# Designing a minibinder against an LppP/LprE lipoprotein

Target, from Corynebacterium appendicis, possibly a single domain: MKRKNPKPKTETNPKGHEECDTDPANPEIHRAVDEVNDEYPNRFGGWKFTRRTTYDSCSDLSYASVVQAKQGNAQFGTLILMFHKGEYISIDSIYPQQAKEITPDGDSFTVLYKGWEALDAAGAANSESPNYNSTVTYYWDGAKVAHEGRIPNTSLTAR

Starting binder, 63 residues: MNDEEFERMLALTKQFIRDNRPSPEIEEKVLGVAARASMGYLMGPIDVPFDEEAFRARLEALL

The target site combines a loop carrying R43 and F44, a largely nonpolar patch around I94, Y95, P96 and W116, a helix bearing D120, and a tail ending at R159. The binder meets it mainly with helix 2 and the following loop, plus its N-terminus. All structures and binding outcomes here are computed, not measured. Each design is compared with the current lead, initially the starting binder.

## Helix 2 and its polar partners

Y41->I is predicted to strongly disfavor complex formation. Binder Y41, in helix 2, lies against target R43 and hydrogen-bonds to it through the backbone. With isoleucine, no reliable pose emerges. A flat ring suits arginine's planar, charged end, and a branched aliphatic group probably cannot substitute.

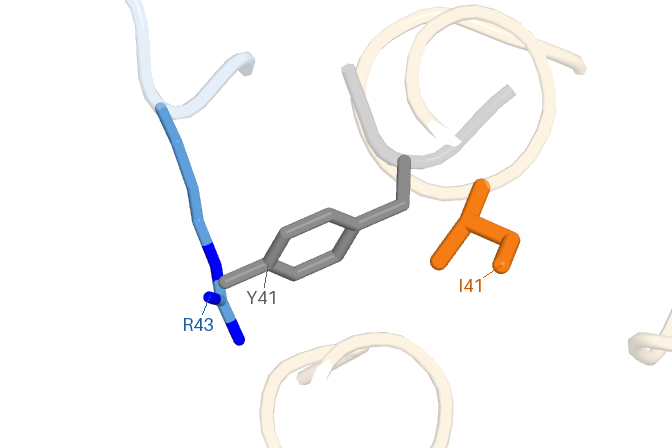
Y41->I beside target R43, with the old side chain gray, the new one orange and target residues blue. In every panel, a dashed line is a polar contact in that particular model; the description keeps to bonds found in a majority of the models.

Relative to the current lead, Y41->N/L42->A/P45->V/I46->V makes the modelled interaction much weaker. Besides the ring at 41, the binder gives up L42's bulk against target F44 and alters the loop where P45 and I46 meet target I94 and Y95. The pose becomes uncertain, and no one edit can be blamed.

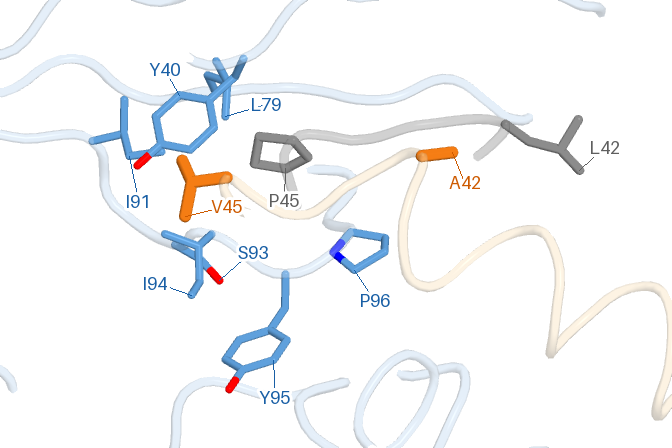
P45->V and L42->A overlaid on the lead's pose, near target Y40, L79, I94 and Y95.

R36->H likely makes a far looser binder, with no dependable placement in the prediction. From helix 2, R36 forms a salt bridge with target D120, hydrogen-bonds to target N126 and touches target L156. Histidine is shorter and mostly neutral, so it presumably lacks both the reach and the charge.

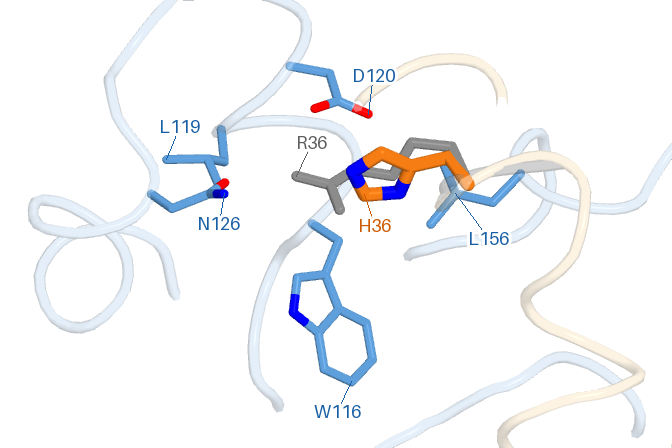
R36->H overlaid on the lead's pose, near target D120, N126 and L156.

P22->V/G32->R/M43->T/I46->D is expected to strongly disfavor the complex, whose geometry becomes unclear. Binder P22 and G32 have no steady target contacts, but M43 nestles against target F76, G77, P96 and W116. Shortening it and putting a charge at 46, beside target I94 and Y95, could both cost nonpolar packing.

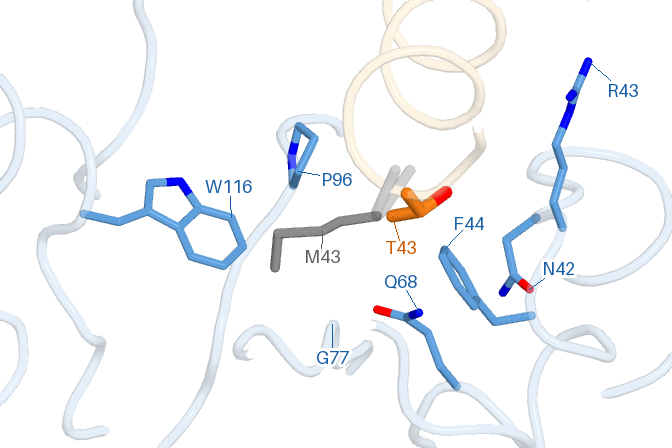
M43->T near target N42, G77, P96 and W116.

D3->Q makes the predicted interaction much weaker than the lead's. Binder D3, in helix 1, forms a salt bridge with target R43, and the neutral glutamine variant has no well-defined pose. This suggests that R43 needs an acidic partner as well as a ring.

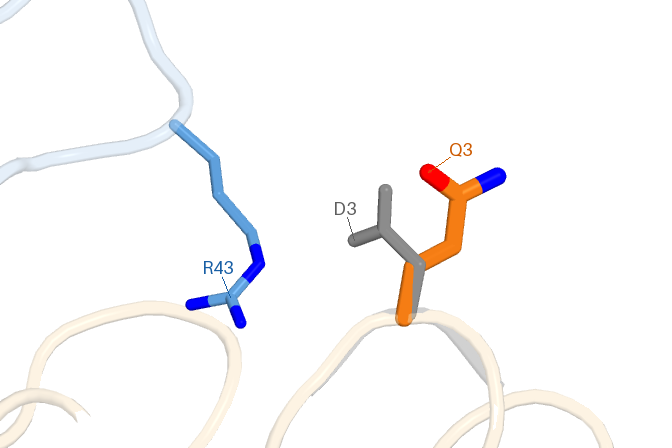
D3->Q overlaid on the lead's pose, beside target R43.

## The turn out of helix 2 and the binder loop

G40->Q/Y41->R/P45->V/V48->Q gives a far looser binder in the model, with no trustworthy docking. Binder G40 only grazes target P96 and T157, while V48 rests on target R159. Arginine at 41 would bring like charges together at target R43, one possible cause among the edits.

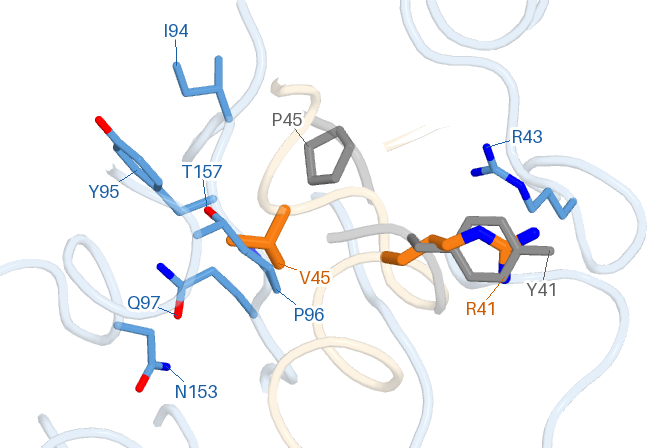
P45->V and Y41->R overlaid on the lead's pose, near target R43, I94, Y95 and P96.

R36->P/M39->A/M43->T/I46->D is predicted to work heavily against complex formation, leaving the pose unresolved. Proline removes the charge facing target D120 and may distort helix 2. Binder M39 and M43 both cover target P96 and W116, which shorter side chains would struggle to do.

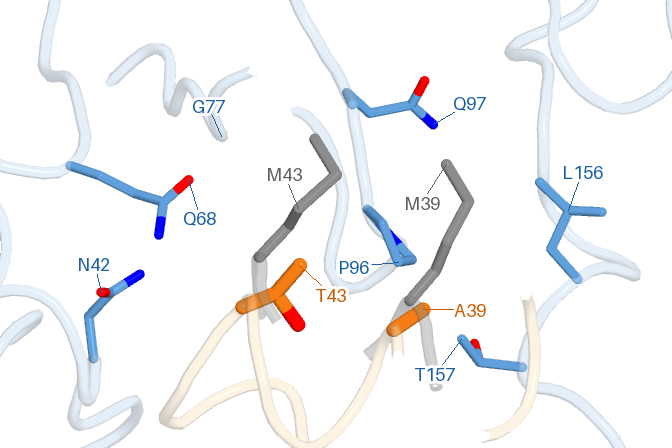
M43->T and M39->A overlaid on the lead's pose, near target N42, G77 and P96.

Against the lead, Y41->K/P45->G/I46->S/P49->E greatly weakens the computed interaction. Binder P45 normally touches target Y40, L79, I91, I94 and Y95. Glycine and serine strip nonpolar surface from the loop and may make it floppier. Glutamate at 49 could in principle pair with R159 in the target's tail, but no credible pose appears.

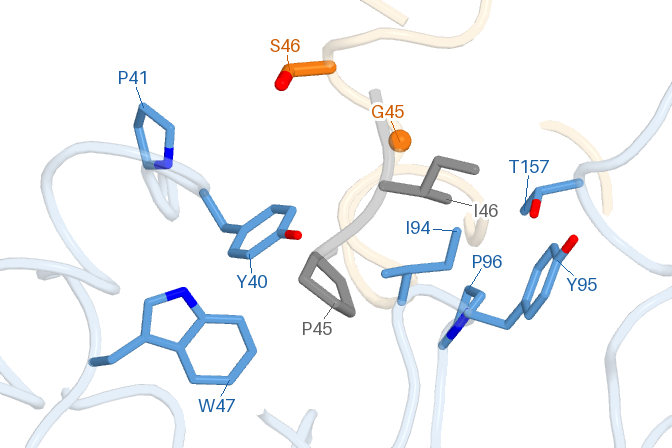
P45->G and I46->S overlaid on the lead's pose, near target Y40, I94 and Y95.

A37->Q/Y41->K/P45->K/D51->E is expected to make a far looser binder, again without a settled pose. Binder A37 and D51 only brush target L156 and R159, respectively. The lysines are likelier suspects, one facing positive target R43 and the other a nonpolar patch.

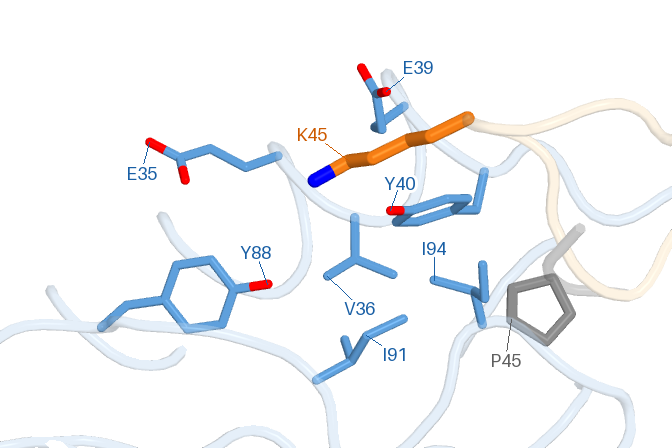
P45->K overlaid on the lead's pose, near target Y40, I91 and I94.

M43->T on its own strongly disfavors the modelled complex and leaves no reliable pose. Methionine is long and flexible enough to follow target F76, G77, P96 and W116, whereas threonine is short, branched and polar. This edit alone could account for the earlier results that include it, though their other edits may also hurt.

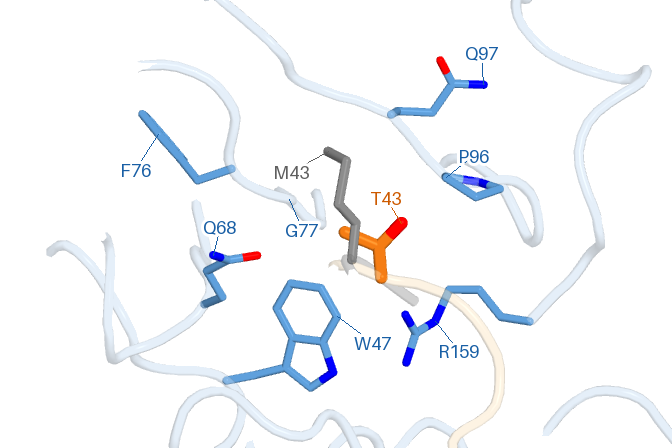
M43->T near target F76, G77 and P96.

L42->P/I46->A/P49->K/D51->S makes the predicted interaction much weaker, and the binder's position is uncertain. Binder L42 contacts target F44 and makes a backbone hydrogen bond to target Q68, an arrangement proline may disturb. Alanine at 46 offers less packing, and lysine at 49 may repel target R159.

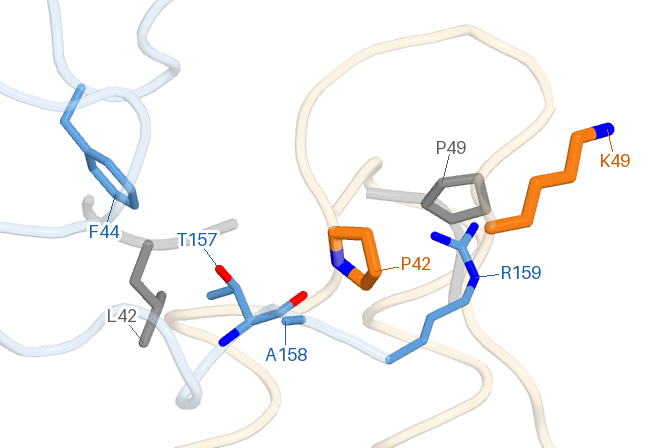
L42->P and P49->K overlaid on the lead's pose, near target F44 and R159.

## Side chains facing the target's tail, central patch and R43 loop

P49->S leaves the binder about as tight as the lead in the prediction, and is not kept. Serine loses proline's contact with target R159, and binder P45 no longer touches target I91. Both contacts therefore appear dispensable.

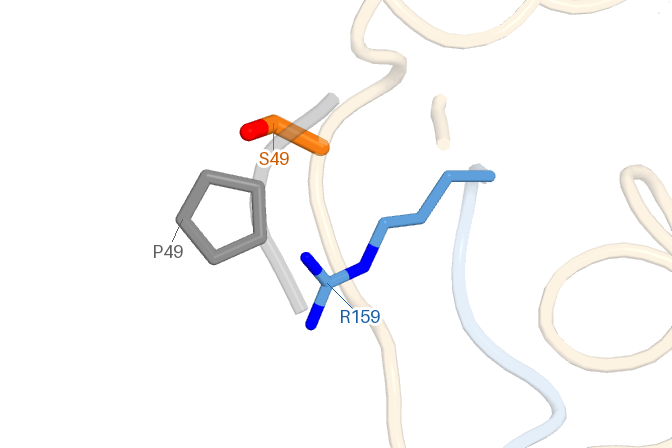
P49->S beside target R159.

M39->F is expected to leave complex formation essentially unaffected, so the lead stands. Phenylalanine keeps the packing on target P96 and W116 and adds target Q75. Binder K29 gains target A124 and A125, and binder R36 gains target L119, but the backbone hydrogen bonds from binder M1 to target R43 and binder M43 to target N42 disappear. Gains and losses may cancel, and either large nonpolar residue seems to fit.

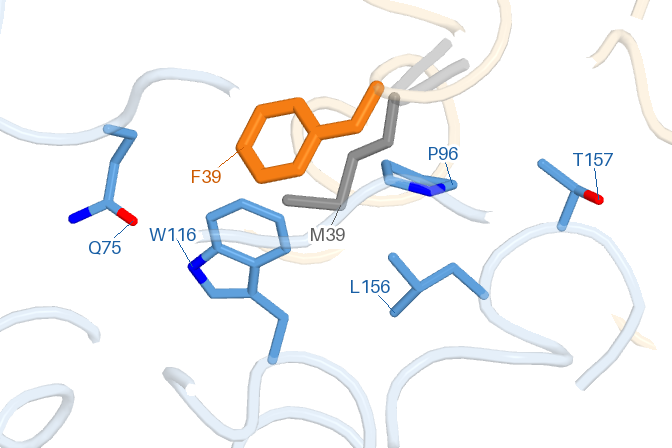
M39->F near target Q75, P96 and W116.

Y41->F makes the modelled interaction weaker than the lead's. Phenylalanine retains the packing and backbone hydrogen bond with target R43, yet the same backbone bonds from binder M1 and M43 are lost. Since M39->F loses those without a net penalty, the contacts do not fully explain the result. Tyrosine's more polar ring may simply suit arginine better.

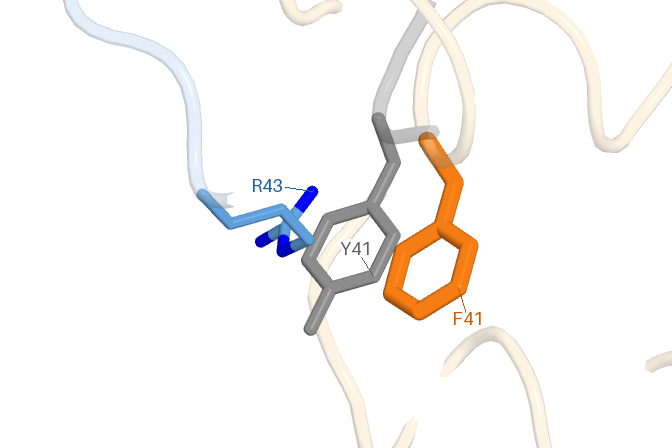
Y41->F beside target R43.

G44->Y is predicted to give a far looser binder, with no clear pose. Binder G44 begins the loop and lightly touches target W47, Y95 and P96. There may be no room for a ring, or the turn may need backbone angles that glycine adopts most easily.

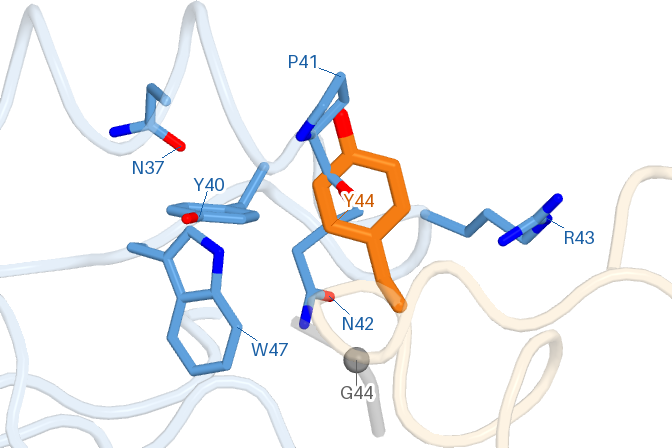
G44->Y overlaid on the lead's pose, near target Y40, N42 and W47.

Y41->W/P45->I/I46->L/V48->L strongly favors complex formation in the model and becomes the current lead. Tryptophan preserves both the packing and the backbone bond with target R43. The pose shifts: binder I45 now rests on target P96, L46 has no steady contact, and L48 moves from target R159 to Y95.

Elsewhere, binder E28 gains a backbone hydrogen bond to target N126, and binder K29 meets target A124 and A125. Backbone bonds from binder M1 to target R43 and binder L42 to target Q68 are lost, as is binder R36's contact with target L156. A broader ring and a repacked nonpolar loop plausibly help, but the credit belongs to the edits together.

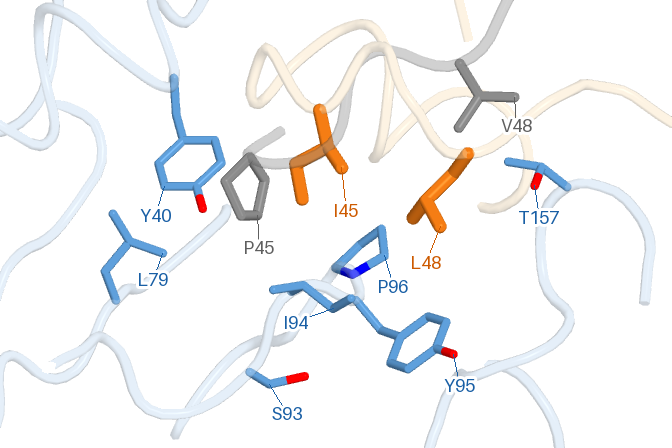
P45->I and V48->L near target I94, Y95 and P96.

## Helix 3 and the face of helix 2

Relative to the new lead, R58->K strengthens the predicted interaction and is carried forward. In helix 3, lysine hydrogen-bonds to the backbone of target S155 and L156, just as arginine does. Binder A54 now touches target R159, and binder R36 reaches target L119. The slimmer side chain may let the surfaces settle closer, though the contacts at 58 show no difference.

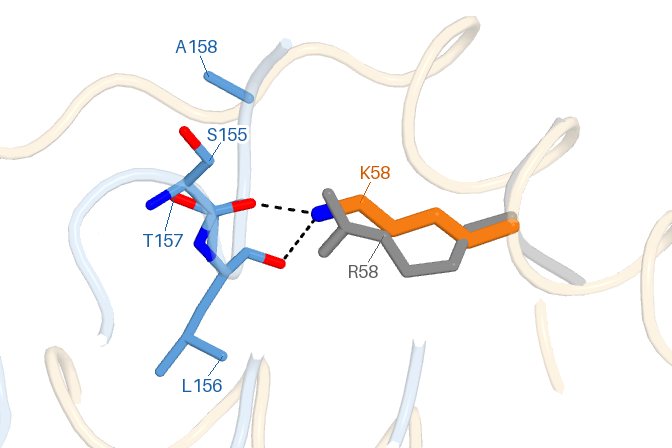
R58->K near target S155, L156, T157 and A158.

M1->T/R36->W/M43->S/G44->R is expected to make a far looser binder, lacks a reliable pose and is dropped. In the lead, binder M1 touches target T157, R36 pairs with target D120, M43 lies on target W47, G77 and P96, and G44 skims the target's R43 loop. The charge at 36, the bulk at 43 and the glycine at 44 all go at once, and single edits have shown each position to be sensitive.

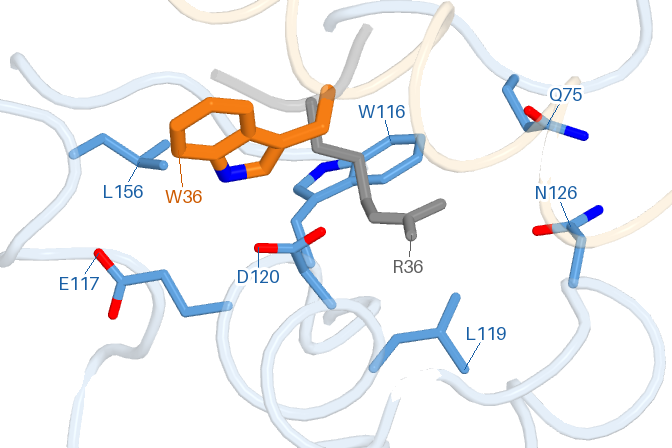
R36->W near target W116, L119, D120 and N126.

## The whole interface

The best design carries Y41->W/P45->I/I46->L/V48->L/R58->K. It has a confidently modelled interface and is predicted to bind far better than the start.

Final binder: MNDEEFERMLALTKQFIRDNRPSPEIEEKVLGVAARASMGWLMGILDLPFDEEAFRAKLEALL

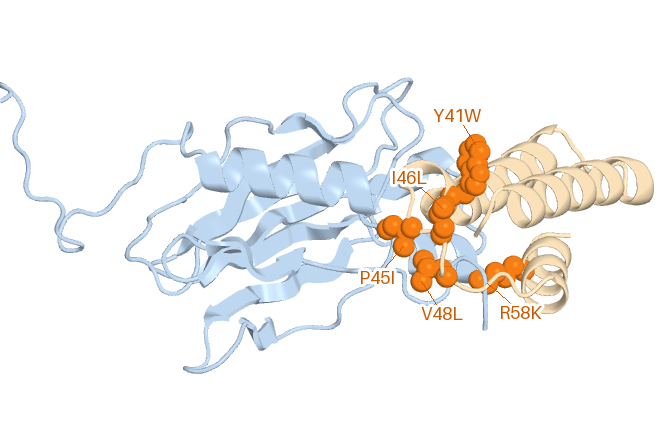
The final complex, with the target pale blue, the binder pale orange and side chains changed from the start as orange spheres.

The predictions favor a nonpolar center flanked by charge pairs. Binder D3 should stay acidic for target R43, and binder R36 long and positive for target D120 and N126. Position 41 prefers a large ring with a polar group against target R43: tyrosine, or tryptophan as in the best design. In the center, binder M43 covers target W47, G77 and P96, position 39 accepts methionine or phenylalanine against target P96 and W116, and binder L42 sits on target F44.

The favored loop keeps G44 and presents nonpolar side chains, finally I45 and L48, to target I94, Y95 and P96, while position 49 tolerates serine in the starting pose. Lysine is preferred over arginine at 58, facing the backbone of the target's tail. The models argue against neutralizing 3 or 36, shortening 43, enlarging 44 or removing the ring at 41. Charges at 45 and 46 also look unpromising, although they were tried only alongside other edits.